Designing a minibinder for an 8-oxo-dGTP diphosphatase

The target is 8-oxo-dGTP diphosphatase from a Planctomycetota bacterium.

Target sequence: MSTDFNSKDPNRQPHRDRGRHAVVGILYEEGQFLVIRRSQFVSAPGLICFPGGGIEPGEDFPTAVKRELVEELDLRVEVRGHLWTSQTRWGTRLEWLYCERLKGSEPRPNFQEVEEFHWMSVPLLEARKDLLGSMPEFLASFRSGDFRAHFESD

Starting binder: QDLGFEVKLPKYKEGEEEVVIKNSEDLELEISKYSDNPNGLAKFAARLIRAAVEDDDKVDELVKKLAGLYGSEDKEKVQKVAKKMIKEVLQ

Folding the sequences together gives this model.
Amino acid sequence: MSTDFNSKDPNRQPHRDRGRHAVVGILYEEGQFLVIRRSQFVSAPGLICFPGGGIEPGEDFPTAVKRELVEELDLRVEVRGHLWTSQTRWGTRLEWLYCERLKGSEPRPNFQEVEEFHWMSVPLLEARKDLLGSMPEFLASFRSGDFRAHFESD
Amino acid sequence: QDLGFEVKLPKYKEGEEEVVIKNSEDLELEISKYSDNPNGLAKFAARLIRAAVEDDDKVDELVKKLAGLYGSEDKEKVQKVAKKMIKEVLQ
Repeated sequence: MSTDFNSKDPNRQPHRDRGRHAVVGILYEEGQFLVIRRSQFVSAPGLICFPGGGIEPGEDFPTAVKRELVEELDLRVEVRGHLWTSQTRWGTRLEWLYCERLKGSEPRPNFQEVEEFHWMSVPLLEARKDLLGSMPEFLASFRSGDFRAHFESD
Repeated sequence: QDLGFEVKLPKYKEGEEEVVIKNSEDLELEISKYSDNPNGLAKFAARLIRAAVEDDDKVDELVKKLAGLYGSEDKEKVQKVAKKMIKEVLQ
């Protein structure tokens, strides 16, 4: 038999997750974004992405992103603004929130969800082949200055 | 009826090797690498399930069960359950 099971799209969302509403937490410090490597136990395993996750019923965006950052990284933040809304090709709507770490809060991965975390510059991120599919569009918009009013210290 | 088949496990991240399983002997060899590493076996099981199972809902069910076992103090249970799941998926 010559069937190659490696034909699945690594960015593919399960049917039950399509059309959902999620938040993305953007932390940007000293020219670097906080990114994670997805664990073996979540969708799109092993890909590099920004932290975030699904919005629960009745939950506003700041509450959702704060909950997800605690859940994934035990990281406490203040939400400083809403950057962008995007949509994945499977219909998930993404709300991108600019976050700043509370004093003394350091990332600590929940290894069931997150394998690693990194602080990476835009050039290093753009050189990678293993980014979650929503990231390249954001990075291009960031590089072109579309979010300049929010970051001002770039 | 007893056709050999090949299961390719893509690299999880840069720096890791692609794993190819051609038969039951290859599978037992791969499992044996984790004899003292139940959490590693759980990760291997998740990787195999994603490569071998086409039904996304079934994949999510099985992988969620493995995630729930990850890091358990009952290391023999983690090993046993992960081995059982691996063998059931390839039958």

All structures and binding outcomes here are computed, and none has been measured.

1. Binder Y12 rests against target R37, S39, Q40, P45 and G46 and hydrogen-bonds to the R38 backbone, while binder A46 touches target F41. What does Y12N+A46I do? Prediction: binding is much weaker, with no reliable bound structure. Losing the ring or crowding F41 could be responsible.

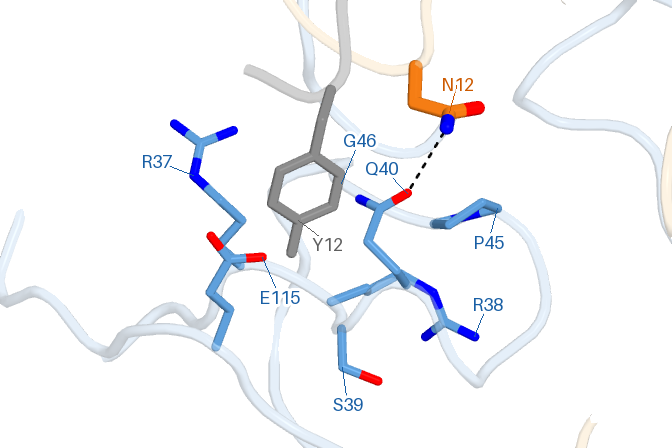
Y12N near target R37 to Q40, P45 and G46, with the old side chain gray, the new one orange and target residues blue. Each close-up shows one of several predicted models, with close polar atoms joined by dashes; the text follows the consensus of the predictions, so the two can differ.

2. What if Y12A alone removes that ring from the target's R37 to G46 region? Prediction: binding is about the same, and the starting binder remains the working design. A12 hydrogen-bonds through its backbone to target Q40. New contacts, binder E14 with target D130 and binder A46 with target Q40, may compensate.

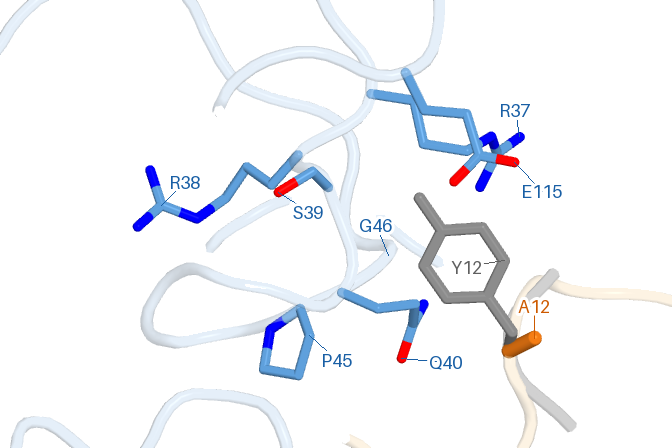
Y12A near target R37 to Q40, P45 and G46.

3. Binder E6 and E54 only graze target T3 and K8, respectively. How does E6D+E54V fare? Prediction: binding is essentially unchanged, and neither substitution is kept. D6 brushes target S2, V54 finds no lasting partner, and binder F5 meets target F5. Both substituted positions seem peripheral.

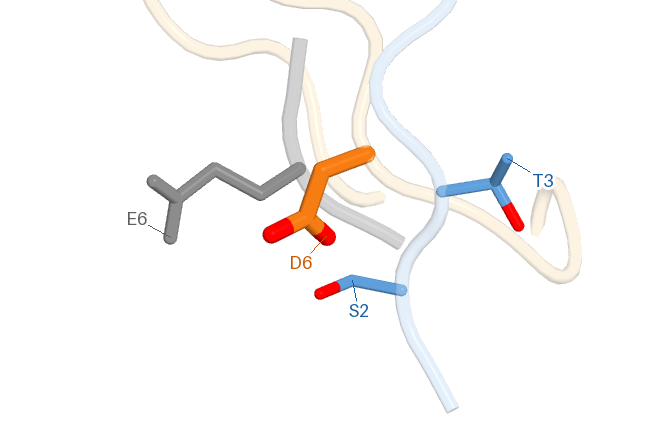
E6D near target S2 and T3.

4. The backbone of binder V53 hydrogen-bonds to target K8, which binder E54 skims. What comes of V53D+E54D? Prediction: the pair is expected to hurt badly, and the binder has no dependable placement. Adjacent aspartates may reshape the loop that meets K8.

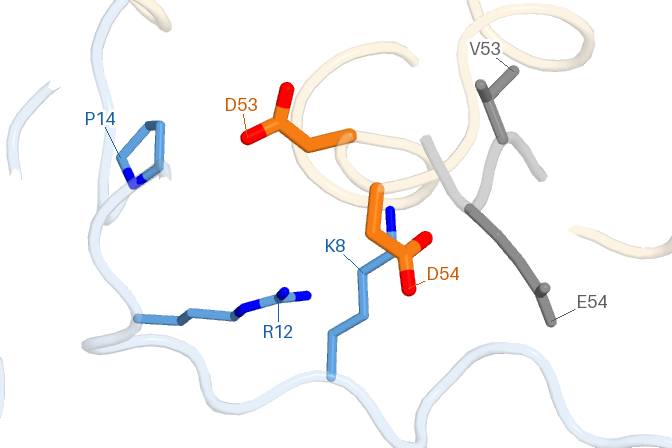
V53D+E54D laid onto the earlier design's pose, near target K8, R12 and P14.

5. Neither L9 nor K64 of the binder holds a steady target contact. What about L9I+K64E? Prediction: binding is stronger, and this becomes the working design. I9 still has no regular partner, but E64 forms a salt bridge with target R16. Reversing the charge near an arginine is a plausible cause, though it is not tested alone.

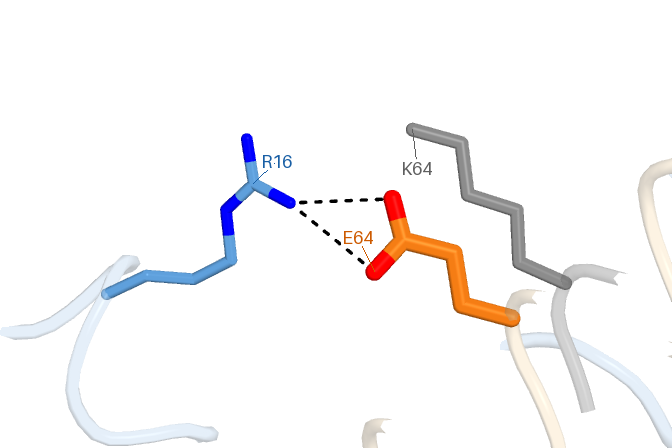
K64E near target R16.

6. Binder Y12 now touches target E115 as well as its earlier partners. What does Y12A do in this setting? Prediction: binding is weaker. A12 again makes a backbone hydrogen bond to target Q40, and binder A46 and D56 pick up target Q40 and P14. The ring's value apparently depends on the rest of the binder.

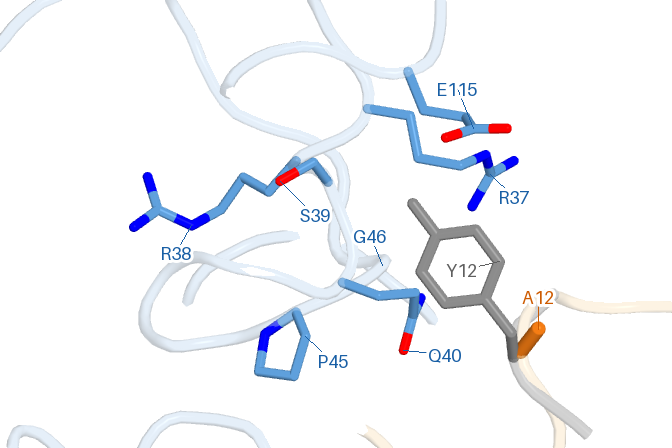
Y12A near target R37 to Q40, P45 and E115.

7. Binder K13 pairs with target E116 and lies against the like-charged R37, and binder F44 grazes target Q40. Binder R50 hydrogen-bonds to target K8 and the Q40 and V42 backbone, and rests on P45. What follows from K13Q+F44M+R50Y? Prediction: binding is far weaker, with no credible complex. A lost salt bridge or a poorly fitting tyrosine could each contribute.

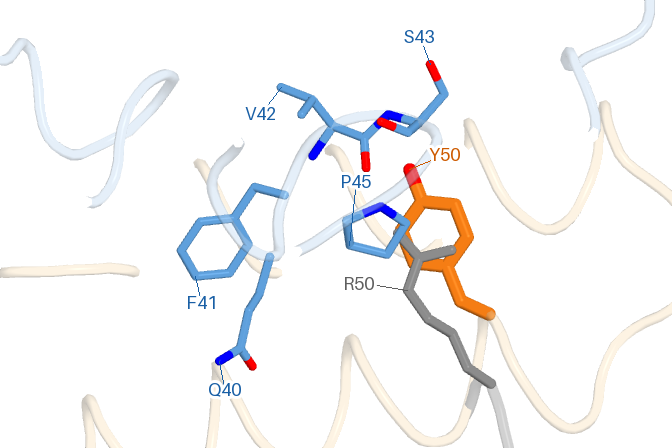
R50Y near target Q40 to S43 and P45.

8. The methyl group of binder A46 sits against target F41. What happens when A46G removes it? Prediction: this is expected to hurt greatly, leaving no trustworthy bound arrangement. Glycine probably both gives up the contact and loosens the binder's second helix.

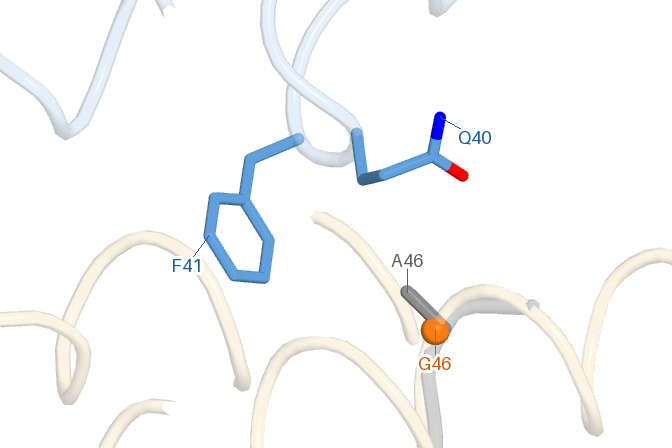
A46G near target Q40 and F41.

9. Binder Y12 covers the patch around target Q40, binder D60 pairs with target R12 and touches P14, and binder Y70 contacts target F41, F111 and Q112. How does Y12M+D60S+Y70W compare? Prediction: binding is much weaker. M12 reaches only Q40, S60 merely brushes P14 and R16, and W70 keeps the packing without the backbone hydrogen bond to Q112. These losses may add up.

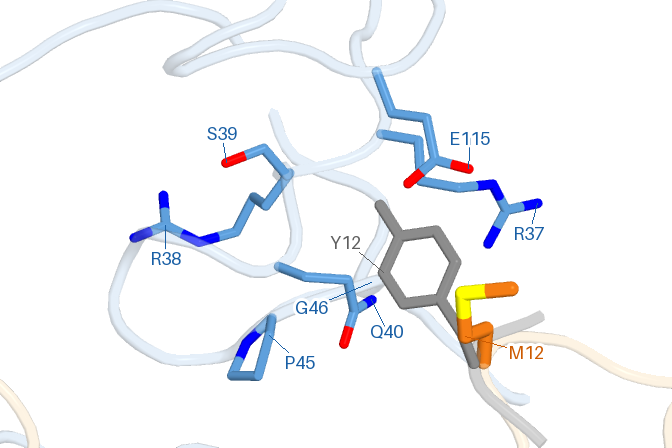
Y12M near target R37 to Q40, P45 and G46.

10. Binder R50 hydrogen-bonds to target K8, Q40 and V42, while binder D56 and E64 form salt bridges with target R12 and R16. What is the effect of R50K+D56S+E64Y? Prediction: binding weakens sharply, and no convincing complex emerges. Removing acids that face arginines is a likely cost, but the lysine may matter too.

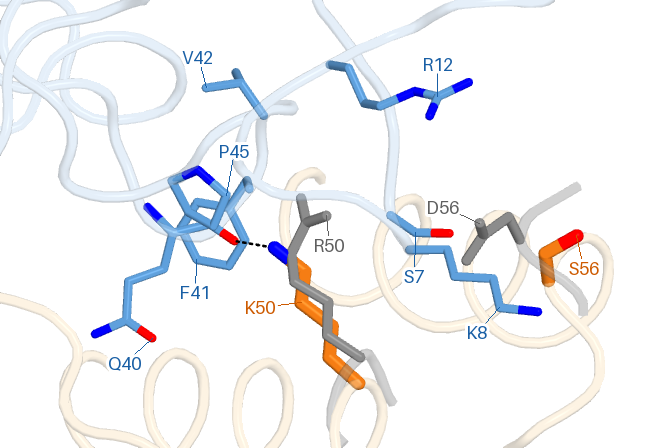
R50K+D56S near target K8, R12, Q40, V42 and P45.

11. Binder R50 lies on target P45 and reaches the Q40 and V42 backbone. What does R50H do? Prediction: it is expected to help, and it joins the working design. H50 preserves those contacts and its own backbone bond to target K8, while binder A46 gains target Q40. The compact ring may offer the same hydrogen bonds with less flexibility to give up.

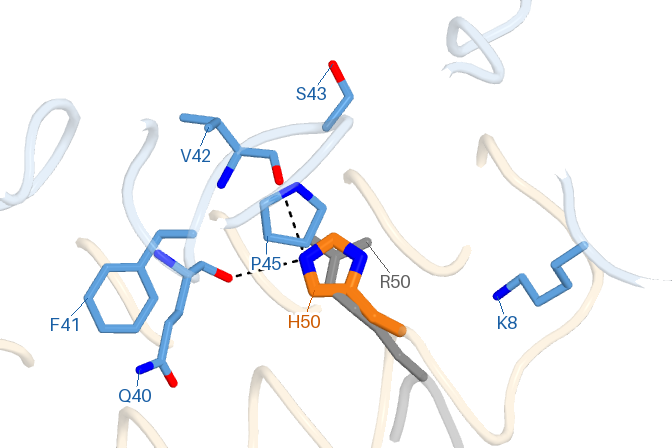
R50H near target K8, Q40, V42 and P45.

12. Binder L66 leans on target F41. How does the larger side chain of L66W fare? Prediction: binding is weaker. W66 still touches F41, and binder D60 and Y70 gain target R12 and F111, but binder Y12 loses target R38, S39 and P45. The extra bulk may shift the binder on the target.

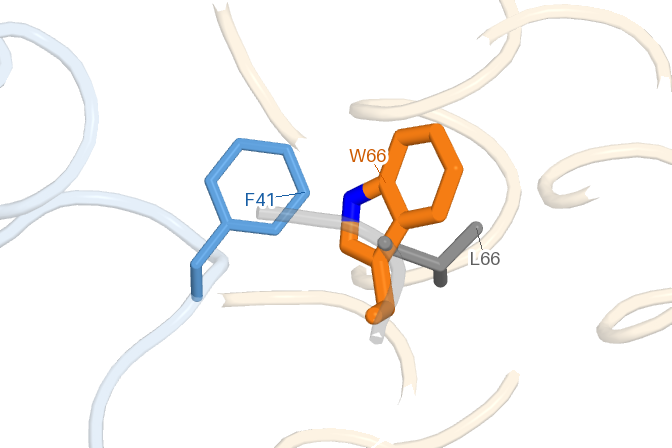
L66W near target F41.

13. Binder K13 touches target R37 and forms a salt bridge with E116. What if K13Q removes its charge? Prediction: the substitution is expected to hurt. Q13 touches target R37 and E115 with no salt bridge, and binder Y12 slips from target R37, R38 and S39. The positive charge probably secures this loop.

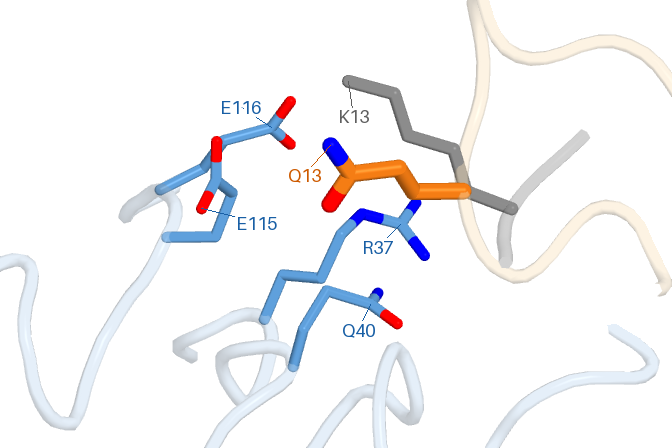
K13Q near target R37, E115 and E116.

14. Binder V53 meets target K8 through a backbone hydrogen bond. Does V53S make a difference? Prediction: binding is weaker. S53 has no lasting target contact, although binder A42 and Y70 gain target F41 and F111. Serine has the same backbone atoms, so valine may act indirectly by shaping the loop.

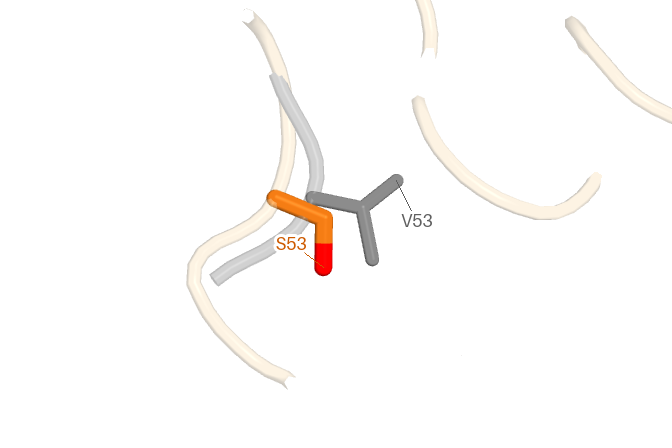
V53S, with no target residue close enough to be drawn.

15. Binder H50 hydrogen-bonds to target K8 and the Q40 and V42 backbone, and touches P45. What about H50K? Prediction: binding is far weaker. K50 keeps these contacts except the V42 bond, while binder A46 and D60 lose packing on target Q40 and R16. Histidine and arginine both carry separate side-chain nitrogens, which may bridge Q40 and V42 better than lysine's lone amino group.

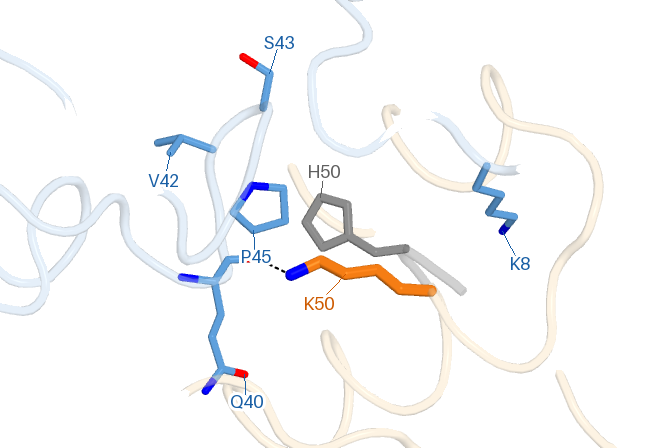
H50K near target K8, Q40, V42 and P45.

16. Binder R47 touches target Q40, binder D60 pairs with target R16, and binder G68 has no steady target partner. What does R47K+D60I+G68I bring? Prediction: binding is stronger, and all three enter the working design. K47 stays on Q40, I60 packs against target P14, R16 and S43, and I68 grazes target Q112. Binder K13 gains a salt bridge with target E115, while binder Y12 trades its R37 to S39 contacts for a backbone bond to target R37. Nonpolar packing at 60 or a firmer helix without glycine could explain the gain, but neither is isolated.

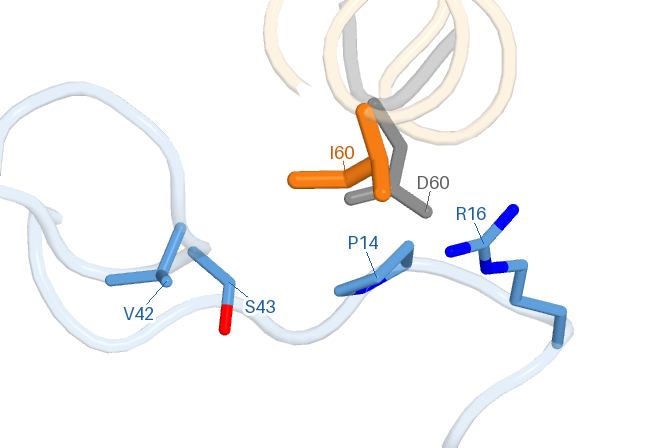
D60I near target P14, R16, V42 and S43.

17. Binder D57 touches target H15 and hydrogen-bonds to the H15 and R16 backbone. What does D57W do? Prediction: it is expected to hurt severely, with no reliable placement on the target. Aspartate is well suited to accepting hydrogen bonds from backbone amides, whereas tryptophan's ring is not and may also be too large.

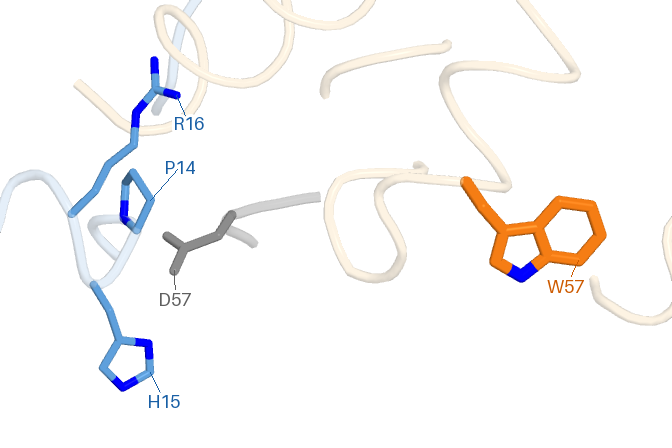
D57W laid onto the earlier design's pose, near target P14, H15 and R16.

The best design overall is variant 16, carrying L9I+R47K+R50H+D60I+K64E+G68I. Its predicted binding is far stronger than the starting binder's, and its interface is modelled with confidence.

Final binder: QDLGFEVKIPKYKEGEEEVVIKNSEDLELEISKYSDNPNGLAKFAAKLIHAAVEDDDKVIELVEKLAILYGSEDKEKVQKVAKKMIKEVLQ

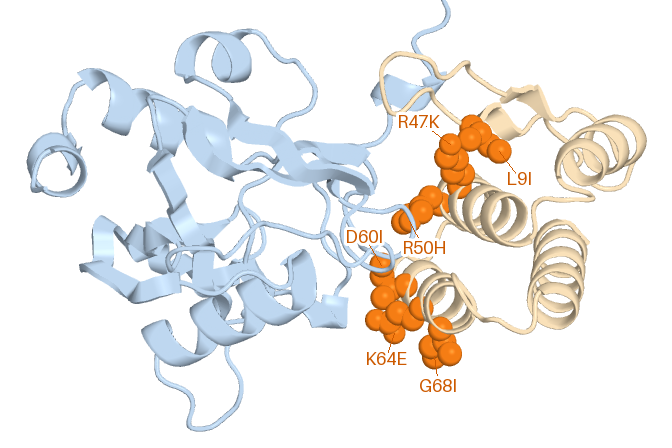
The final complex, with the target pale blue, the binder pale orange and side chains that differ from the start as orange spheres.

What does this target want? Around target F41, the predictions favor a nonpolar cradle of binder A46, V63, L66, A67 and Y70, and disfavor glycine at 46 or tryptophan at 66. At binder position 50 they favor a side chain that hydrogen-bonds to the backbone of both target Q40 and V42, with histidine ahead of arginine and lysine a poor choice.

Along target R12 to R16, they favor acids at binder 56, 57 and 64, with direct evidence against tryptophan at 57. Isoleucine at binder 60 fits against target P14, though it is tested only with other substitutions. Facing target E115 and E116, the favored design has lysines at binder 13 and 43, and removing the charge at 13 is expected to hurt. Finally, the predictions favor keeping binder Y12, whose value depends on context, and V53, which probably shapes the loop near target K8.